# Changing an Antibody Interface: A DUF2635 Domain-Containing Protein from Sphingomonas

Target: MSDRRFIKPAPGLSVHDPETGRPLVPQGRGVAWNSWWQRRWNDRDVIATTEAEIAAAEKAAEKAAAKAATKPAEGSTEQ

Starting binder, an antibody Fv with heavy chain (HC) and light chain (LC), each numbered sequentially: VH: QVQLKQSGPGLVQPGGSLSITCTVSGFPLEKISMHWVRQSPGKGLEWLGVIYINGIPEYNTPFTSRLSINKDNSKSQVFFKMNSLQSNDTAIYYCARERRGAFSGLAYWGQGTLVTVSA VL: DIQMTQSPVILSVSPGERVSFSCRASQSVFIDLHWYQQRTNGSPRLLIKYASTKESGIPSRFSGSGSGTDFTLSINSVESEDIADYYCQQNFNYALTFGAGTKLELK

This is the structural model for those sequences.
């Protein structure tokens, strides 16, 4: 097992993700733990989450997208 | 209006100890990390360590055995202690902090404490 | 540790000239690179954060660029108050490290 931890940005912060070159996604992701993430953790820039919570957030996003696609009258779809 | 004011001794005997207090005003200490950096002719600017918001210190590897950083949020003070000083520890010692938020650089610096180690 | 190499050691320019300071990292630091000015008898002063973002109160003549390993600080029209030492610093990895500095002087 690698030392992977599941983290997300603390509320109201945008946290640079060096692996992607973009801000860490709001729902979080699993990261290979290193000194870079340890610093963000110690300064409370990131907070813990779980693989299950991330999966639930992704599933909720899929459900919201599906609901939005069926919300238009007459059953029209955007794709 | 954020200020970092340093205290501590200016002259240390070889093998002696250095204690510097960095007092923070204009911003709550419990919401910032505090770094320590020294500047010497031989090694330039050298990062010594940090005390993070959560109170955990991290030290640069060469200093781990002789450096201690602590803080008291209620007094807005950070305490820097280094033991076993030798002549090559002669330097200006600074406390410095980032702005609130990630990756902001060291936006505020103390006035520096000149520390001279001589026999 | 990530080594920061600054060049040149000394820049001598006339007032009003454009000047550029070079900083190179021994491995990628992405944009976690910051620039400082230090005047004689002063503490370091943050100029540029995240390679290119000016700190509040920094004159518009200062700019920063670069990412990864190669970074540049520029002053587009040097003024006498800019006489100082300039340092780059990375905070991407473990031990924060500084370059050895570039001295700016006027002819």
């Amino acid at each position: 097992m690698s030392d992977r931890r599941f983290i997300k940005p603390a509320p109201g912060l945008s946290v640079h993700d060096p692996e992607t070159g973009r801000p860490l996604v709001p729902q979080g992701r699993g990261v290979a733990w290193n000194s870079w993430w340890q610093r963000r953790w110690n300064d409370r820039d990131v907070i813990a989450t779980t693989e299950a919570e991330i999966a639930a957030a992704e599933k909720a996003a899929e459900k919201a997208a599906a609901k939005a696609a069926t919300k238009p009258a007459e059953g029209s779809t955007e794709q | 209006q954020v200020q970092l004011k340093q205290s501590g001794p200016g002259l240390v005997q070889p093998g002696g100890s250095l204690s510097i207090t960095c007092t923070v005003s204009g911003f709550p200490l419990e919401k910032i990390s505090m770094h320590w950096v020294r500047q010497s002719p031989g090694k330039g600017l050298e990062w010594l360590g940090v005390i993070y918001i959560n109170g955990i210190p991290e030290y640069n590897t060469p200093f781990t055995s002789r450096l201690s950083i602590n803080k008291d949020n209620s007094k807005s003070q950070v305490f820097f202690k280094m033991n076993s000083l030798q002549s090559n520890d002669t330097a200006i010692y600074y406390c410095a902090r980032e702005r609130r938020g990630a990756f902001s650089g060291l936006a505020y610096w103390g006035q520096g404490t000149l520390v001279t180690v001589s026999a | 540790d990530i080594q920061m190499t600054q060049s040149p050691v000394i820049l001598s320019v006339s007032p009003g000239e454009r000047v550029s300071f070079s900083c190179r990292a021994s491995q990628s630091v992405f944009i976690d690179l910051h620039w400082y000015q230090q005047r004689t008898n002063g503490s370091p002063r943050l100029l540029i954060k995240y390679a290119s973002t000016k700190e509040s109160g920094i004159p518009s003549r200062f700019s920063g660029s670069g990412s990864g390993t190669d970074f540049t600080l520029s002053i587009n029209s040097v003024e006498s108050e800019d006489i100082a030492d300039y340092y780059c610093q990375q905070n991407f990895n473990y031990a924060l490290t500084f370059g050895a500095g570039t001295k700016l002087e006027l002819k």

All structures here are modeled, and all effects on binding are computed estimates that no experiment has yet tested.

## 1. HC asparagine 54 and glutamate 58

Say we engineer HC asparagine 54 to tryptophan and HC glutamate 58 to asparagine into the template, the best design so far. Gain, loss, or no real change in binding?

Prediction: Loss. The template stays as it was. Both residues sit in CDR-H2. In the template, Asn54 hydrogen-bonds target Asn42 through backbone and side chain, while Glu58 only grazes target Arg39. The variant has no reliable modeled placement, so its new contacts can't be read. One plausible reason is that bulky tryptophan cannot replace asparagine's polar pairing, but the two changes are not separated.

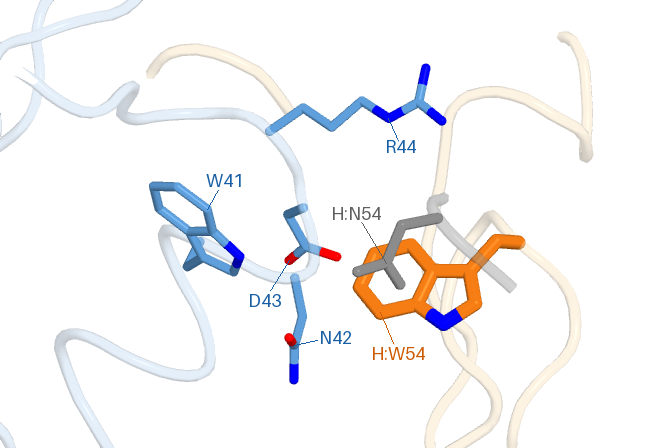
HC asparagine 54 to tryptophan, with the old side chain in gray, the new one in orange and target residues Trp41, Asn42, Asp43 and Arg44 in blue. The close-ups each come from a single predicted structure, whose polar contacts are dashed; only those that persist from model to model count as bonds in the text.

## 2. LC phenylalanine 30

Does the LC phenylalanine 30 to tyrosine variant retain less affinity for the target than the template?

Prediction: No, it retains about the same, and the template is kept. This CDR-L1 residue lies at the edge of the interface, making only slight contact with target Pro18 before and after. Tyrosine keeps the aromatic ring and adds a hydroxyl, which probably matters little where contact is so thin.

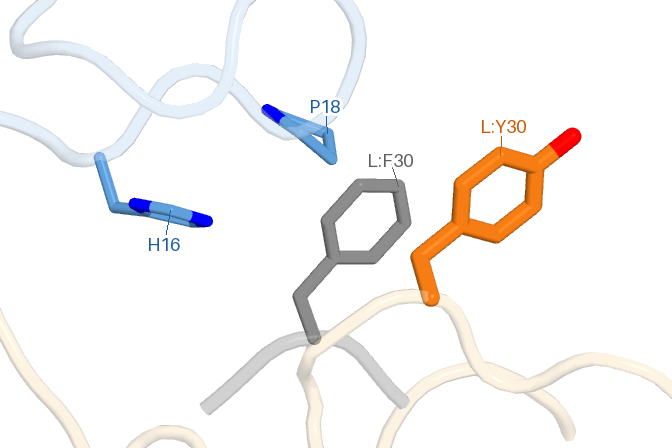
LC phenylalanine 30 to tyrosine, near target His16 and Pro18.

## 3. HC tyrosine 52 and LC leucine 96

Can HC tyrosine 52 to lysine, together with LC leucine 96 to glutamate, be regarded as beneficial for engagement of the target?

Prediction: No, the pair is strongly detrimental, so the template does not move. Tyr52, in CDR-H2, rests against target Arg39, Asn42 and Asp43. Leu96, in CDR-L3, has no steady target contact. The variant's placement is too uncertain to show what replaces them. Lysine loses the aromatic ring and brings a positive charge near Arg39, a likely but unproven source of the trouble, since glutamate 96 arrives at the same time.

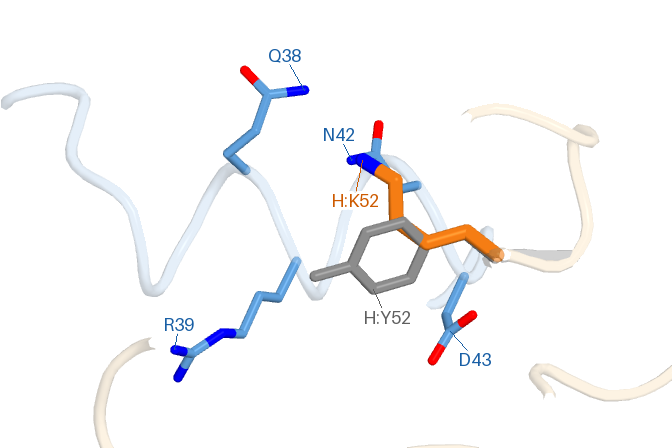
HC tyrosine 52 to lysine, laid onto the earlier design's pose, with target Gln38, Arg39, Asn42 and Asp43.

## 4. HC isoleucine 53 and LC alanine 95

Do HC isoleucine 53 to leucine and LC alanine 95 to glutamate make this a weaker binder of the target?

Prediction: Yes, weaker, and the template is retained. Ile53, in CDR-H2, hydrogen-bonds target Asp43 through its backbone, and its side chain lies against Asp43 and Arg44. Ala95, in CDR-L3, has no steady contact. No dependable pose emerges for the variant. Leucine is much like isoleucine in size and polarity, so the contacts do not explain the loss or assign it to either change.

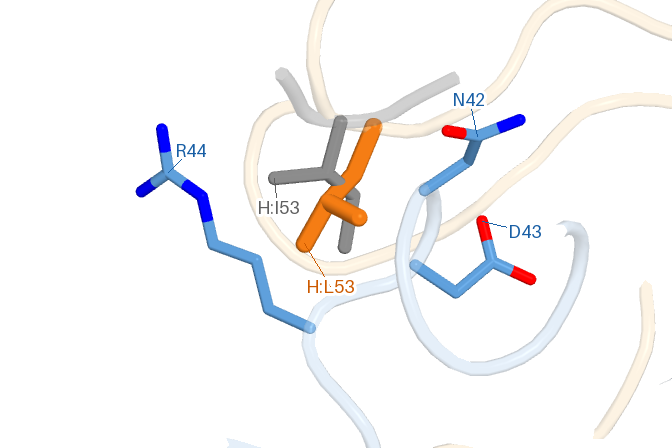
HC isoleucine 53 to leucine, with target Asn42, Asp43 and Arg44.

## 5. HC tyrosine 52 and phenylalanine 103

Assess whether the variant with HC tyrosine 52 to leucine and HC phenylalanine 103 to methionine is likely to gain or lose affinity for the target.

Prediction: Likely to lose a great deal of affinity; the template stands. Tyr52 touches target Arg39, Asn42 and Asp43, while Phe103, in CDR-H3, lies against target Trp36 and Arg40. Again the variant cannot be placed with confidence. Both changes remove an aromatic ring, which may be why the interface suffers, though the share owed to each is unknown.

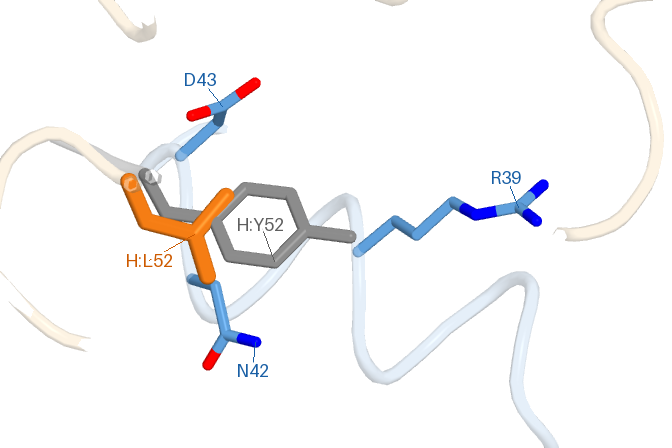
HC tyrosine 52 to leucine, laid onto the earlier design's pose, with target Arg39, Asn42 and Asp43.

## 6. LC phenylalanine 92

If LC phenylalanine 92 to methionine were adopted, would it be worth keeping for binding purposes?

Prediction: Not especially; binding is expected to barely change, and the template keeps phenylalanine. This CDR-L3 side chain packs against target Pro18, and methionine does too. Elsewhere, HC Tyr52 loses its contact with target Asp43. Both side chains are sizable and hydrophobic, which probably explains why proline accepts either.

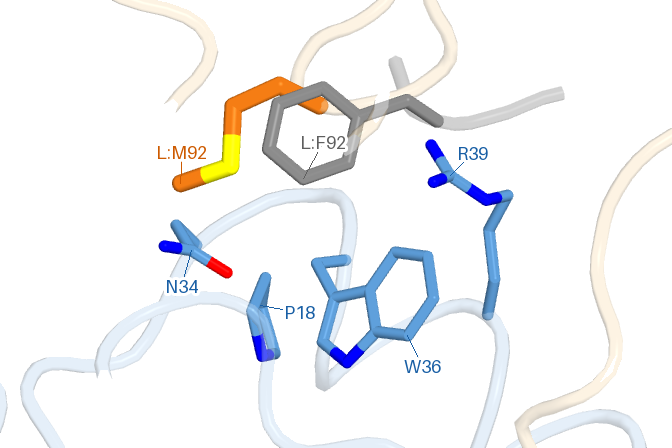
LC phenylalanine 92 to methionine, with target Pro18, Asn34, Trp36 and Arg39.

## 7. HC glutamate 58 to isoleucine

Say we engineer HC glutamate 58 to isoleucine into the template. Gain, loss, or no real change in binding?

Prediction: Loss. The template is not replaced. Glu58 sits in CDR-H2 and makes only marginal contact with target Arg39; the isoleucine variant has no trustworthy pose. Isoleucine gives up both charge and polarity beside a positively charged residue, a reasonable suspect, though this variant cannot say which property counts.

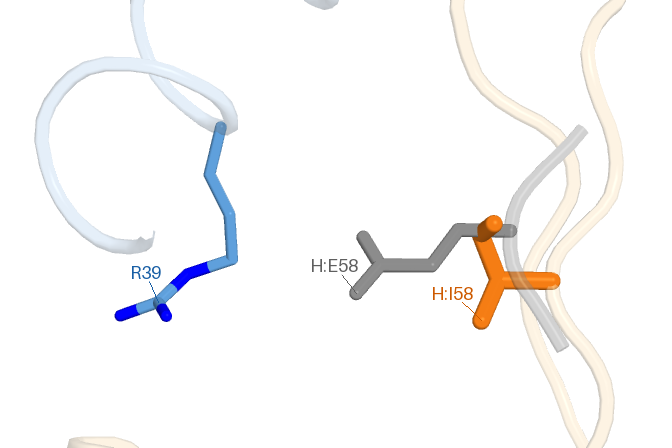
HC glutamate 58 to isoleucine, with target Arg39.

## 8. HC serine 33 and LC tyrosine 94

Does the variant with HC serine 33 to tryptophan and LC tyrosine 94 to phenylalanine retain less affinity for the target than the template?

Prediction: Yes, it retains far less, so the template carries on. Ser33, in CDR-H1, lightly touches target Asp43. Tyr94, in CDR-L3, does the same with target Ser35 and Arg39. The new contacts cannot be read from the uncertain model. Tryptophan is far larger than serine and may not fit, whereas tyrosine to phenylalanine is a small step; still, the two were never tried apart.

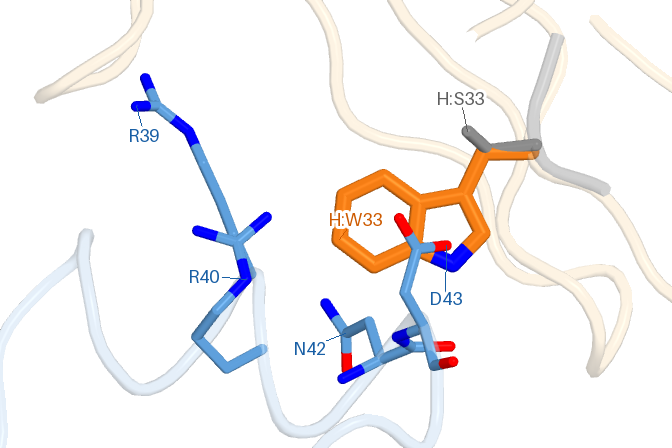
HC serine 33 to tryptophan, laid onto the earlier design's pose, with target Arg39, Arg40, Asn42 and Asp43.

## 9. LC tyrosine 94 and leucine 96

Can LC tyrosine 94 to leucine, together with LC leucine 96 to proline, be regarded as beneficial for engagement of the target?

Prediction: No, the pair looks inconsequential, and the template is unchanged. Leu94 still brushes target Arg39 but no longer reaches Ser35. Position 96 lacks steady contact either way. Nearby, LC Asn91 gains a hydrogen bond to Arg39. With so little contact at stake, a small effect is unsurprising.

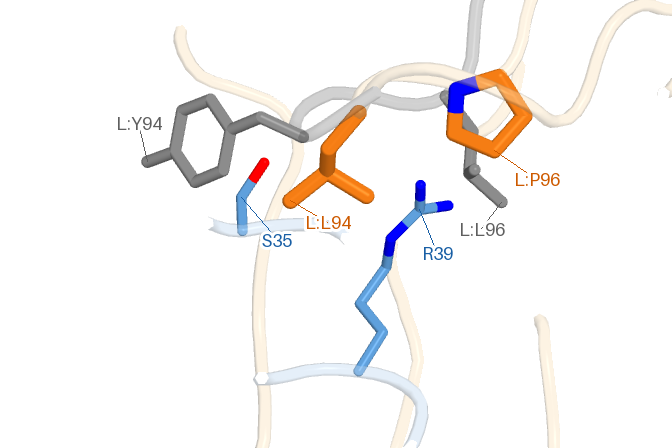
LC tyrosine 94 to leucine and leucine 96 to proline, with target Ser35 and Arg39.

## 10. HC glutamate 58 to glutamine

Does HC glutamate 58 to glutamine make this a weaker binder of the target?

Prediction: No, binding is essentially unchanged; the template keeps glutamate. The faint contact with target Arg39 disappears, yet nothing measurable follows in the estimate. Glutamine drops the charge but stays polar and similar in size. Beside the isoleucine result, this suggests that polarity matters here more than charge.

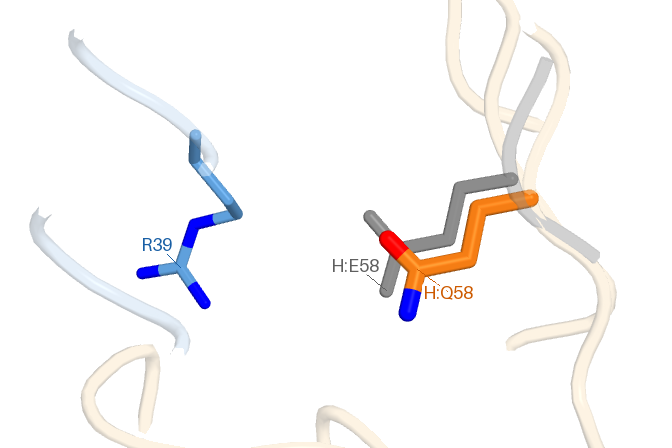
HC glutamate 58 to glutamine, with target Arg39.

## 11. HC phenylalanine 103 to arginine

Assess whether the HC phenylalanine 103 to arginine variant is likely to gain or lose affinity for the target.

Prediction: Likely to gain affinity, and it becomes the new template. Phe103 packs on target Trp36 and Arg40. Arg103 gives up Trp36, stays against Arg40 and adds Asp43, forming salt bridges with target Asp43 and Asp45. It also sits near Arg40's like charge, but pairing with two acidic residues plausibly outweighs that.

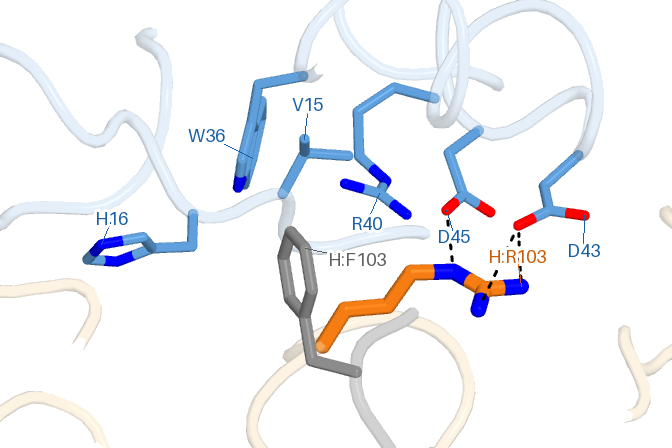
HC phenylalanine 103 to arginine, with target Val15, His16, Trp36, Arg40, Asp43 and Asp45.

## 12. HC asparagine 54 and arginine 103

If HC asparagine 54 to proline and HC arginine 103 to lysine were adopted, would they be worth keeping for binding purposes?

Prediction: No, binding is expected to decline, and the template keeps Asn54 and Arg103. Asn54 loses its backbone hydrogen bond and packing with target Asn42; Pro54 lies against target Arg44 instead. Lys103 still touches Arg40 but loses both salt bridges. Having a positive charge is evidently not enough if it fails to meet the acids, though proline may share the blame.

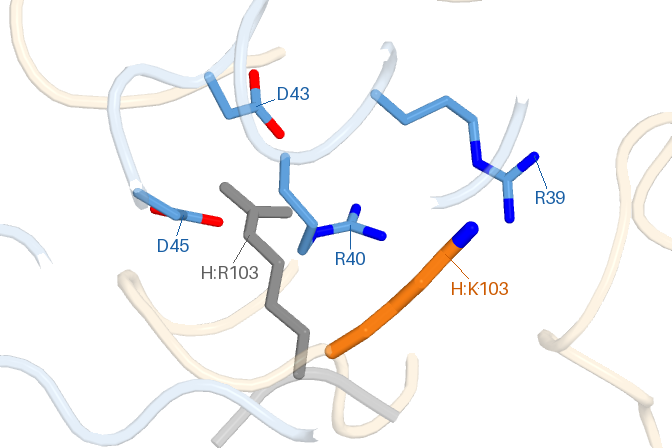
HC arginine 103 to lysine, with target Arg39, Arg40, Asp43 and Asp45.

## 13. LC aspartate 32

Say we engineer LC aspartate 32 to valine into the template. Gain, loss, or no real change in binding?

Prediction: Gain. The variant is the new template. Asp32, in CDR-L1, hydrogen-bonds target His16. Val32 gives that up and packs on target Pro18 and Trp36. LC Phe30 now packs on Pro18 as well, and LC Asn91 gains a hydrogen bond to target Arg39, while HC Glu98 comes near the like charge of target Asp43. A hydrophobic side chain probably suits the proline and tryptophan better than a charged one.

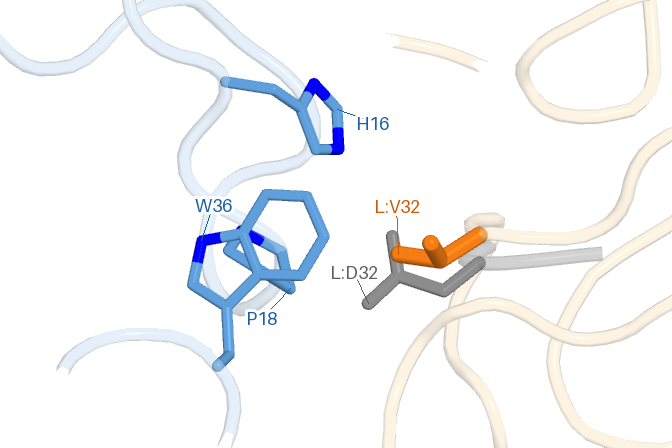
LC aspartate 32 to valine, with target His16, Pro18 and Trp36.

## 14. HC alanine 102 and LC phenylalanine 30

Does the variant with HC alanine 102 to serine and LC phenylalanine 30 to tyrosine retain less affinity for the target than the template?

Prediction: No, it is expected to hold more, and both changes are carried forward. Ala102, in CDR-H3, barely meets target Ser14 and His16; Ser102 forms a backbone-to-backbone hydrogen bond with Ser14. Tyr30 keeps Pro18 and adds target Glu19. These extra contacts may account for the gain, but the changes came together. Tyrosine 30 alone made little difference in the starting design, where its contact was slighter.

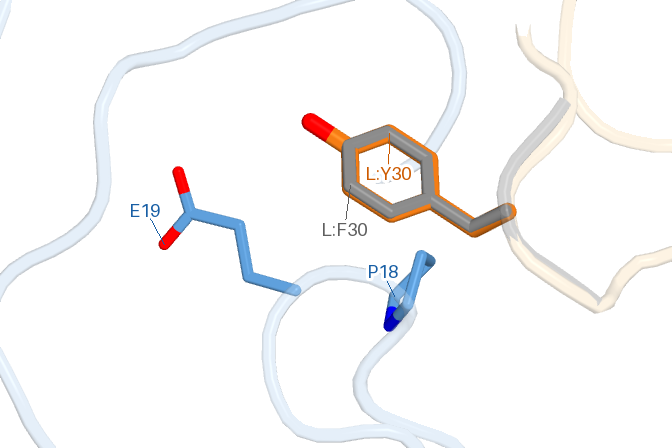
LC phenylalanine 30 to tyrosine, with target Pro18 and Glu19.

## 15. HC isoleucine 53 and LC tyrosine 94

Can HC isoleucine 53 to valine, together with LC tyrosine 94 to leucine, be regarded as beneficial for engagement of the target?

Prediction: Yes, the pair appears beneficial and enters the template. Val53 preserves the backbone hydrogen bond to target Asp43 and the packing on Asp43 and Arg44. Leu94 trades light contact with target Ser35 and Arg39 for firmer packing on Arg39. That packing may help, but neither change is isolated.

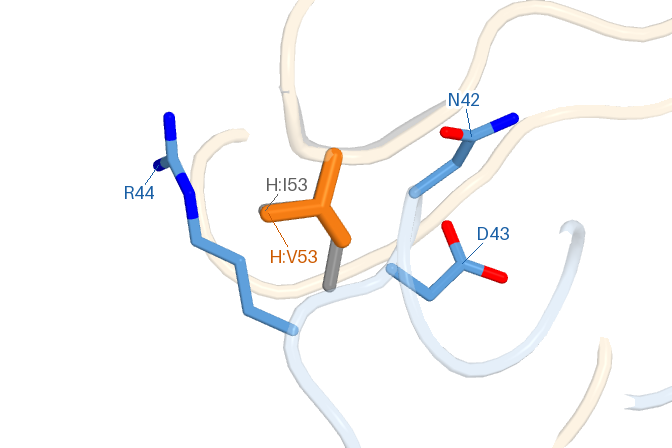
HC isoleucine 53 to valine, with target Asn42, Asp43 and Arg44.

## 16. LC asparagine 91 and phenylalanine 92

Do LC asparagine 91 to glutamate and LC phenylalanine 92 to methionine make this a weaker binder of the target?

Prediction: No, binding is about the same, and the template keeps Asn91 and Phe92. Both positions retain backbone hydrogen bonds to target Arg39. Glu91 loses the side-chain hydrogen bond to Arg39 but packs on target Trp36; Met92 keeps Pro18 and loses Trp36. HC Glu98 also no longer sits close to target Asp43. These losses and gains may roughly cancel.

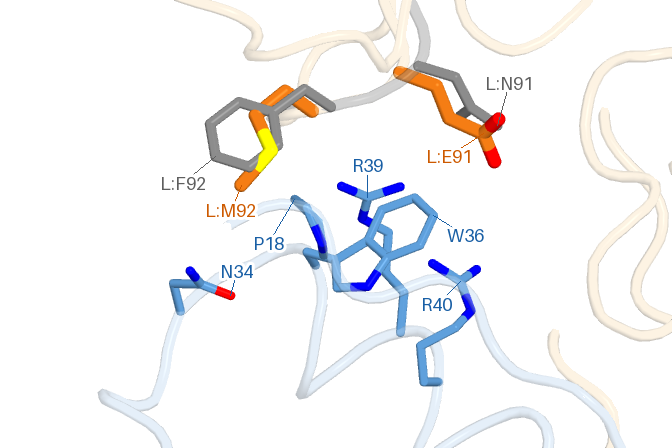
LC asparagine 91 to glutamate and phenylalanine 92 to methionine, with target Pro18, Asn34, Trp36, Arg39 and Arg40.

## The final design

The overall best is the template from variant 15, predicted to bind far better than the starting design. It carries HC valine 53, serine 102 and arginine 103, and LC tyrosine 30, valine 32 and leucine 94.

Final binder: VH: QVQLKQSGPGLVQPGGSLSITCTVSGFPLEKISMHWVRQSPGKGLEWLGVIYVNGIPEYNTPFTSRLSINKDNSKSQVFFKMNSLQSNDTAIYYCARERRGSRSGLAYWGQGTLVTVSA VL: DIQMTQSPVILSVSPGERVSFSCRASQSVYIVLHWYQQRTNGSPRLLIKYASTKESGIPSRFSGSGSGTDFTLSINSVESEDIADYYCQQNFNLALTFGAGTKLELK

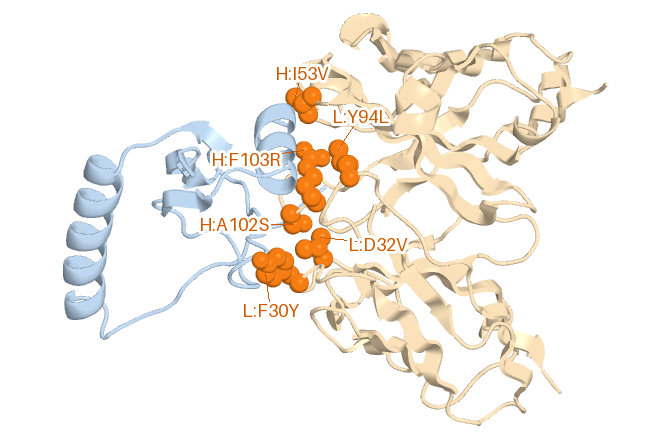
The whole final complex, with the target in pale blue, the binder in pale orange and the side chains that differ from the start as orange spheres.

## What this target wants from a binder

The predictions favor a heavy chain that meets the target's mixed-charge helix with matching chemistry. At HC 103, arginine reaches Asp43 and Asp45; phenylalanine does less well, and lysine appears in a losing pair. At HC 52, tyrosine is the safe choice, since lysine and leucine both accompany large losses, each alongside another change. At HC 54, asparagine pairs with Asn42, and neither tryptophan nor proline helps in combination. HC 53 accepts valine within an improving pair.

The light chain is favored when it offers hydrophobic or aromatic surface to Pro18 and Trp36: valine at 32, and phenylalanine or methionine at 92. Tyrosine at 30 and leucine at 94 belong to improving pairs, so their own worth remains uncertain.

The predictions advise against a greasy side chain at HC 58, where glutamate and glutamine do equally well. They also caution against tryptophan at HC 33, though that warning rests on a paired change.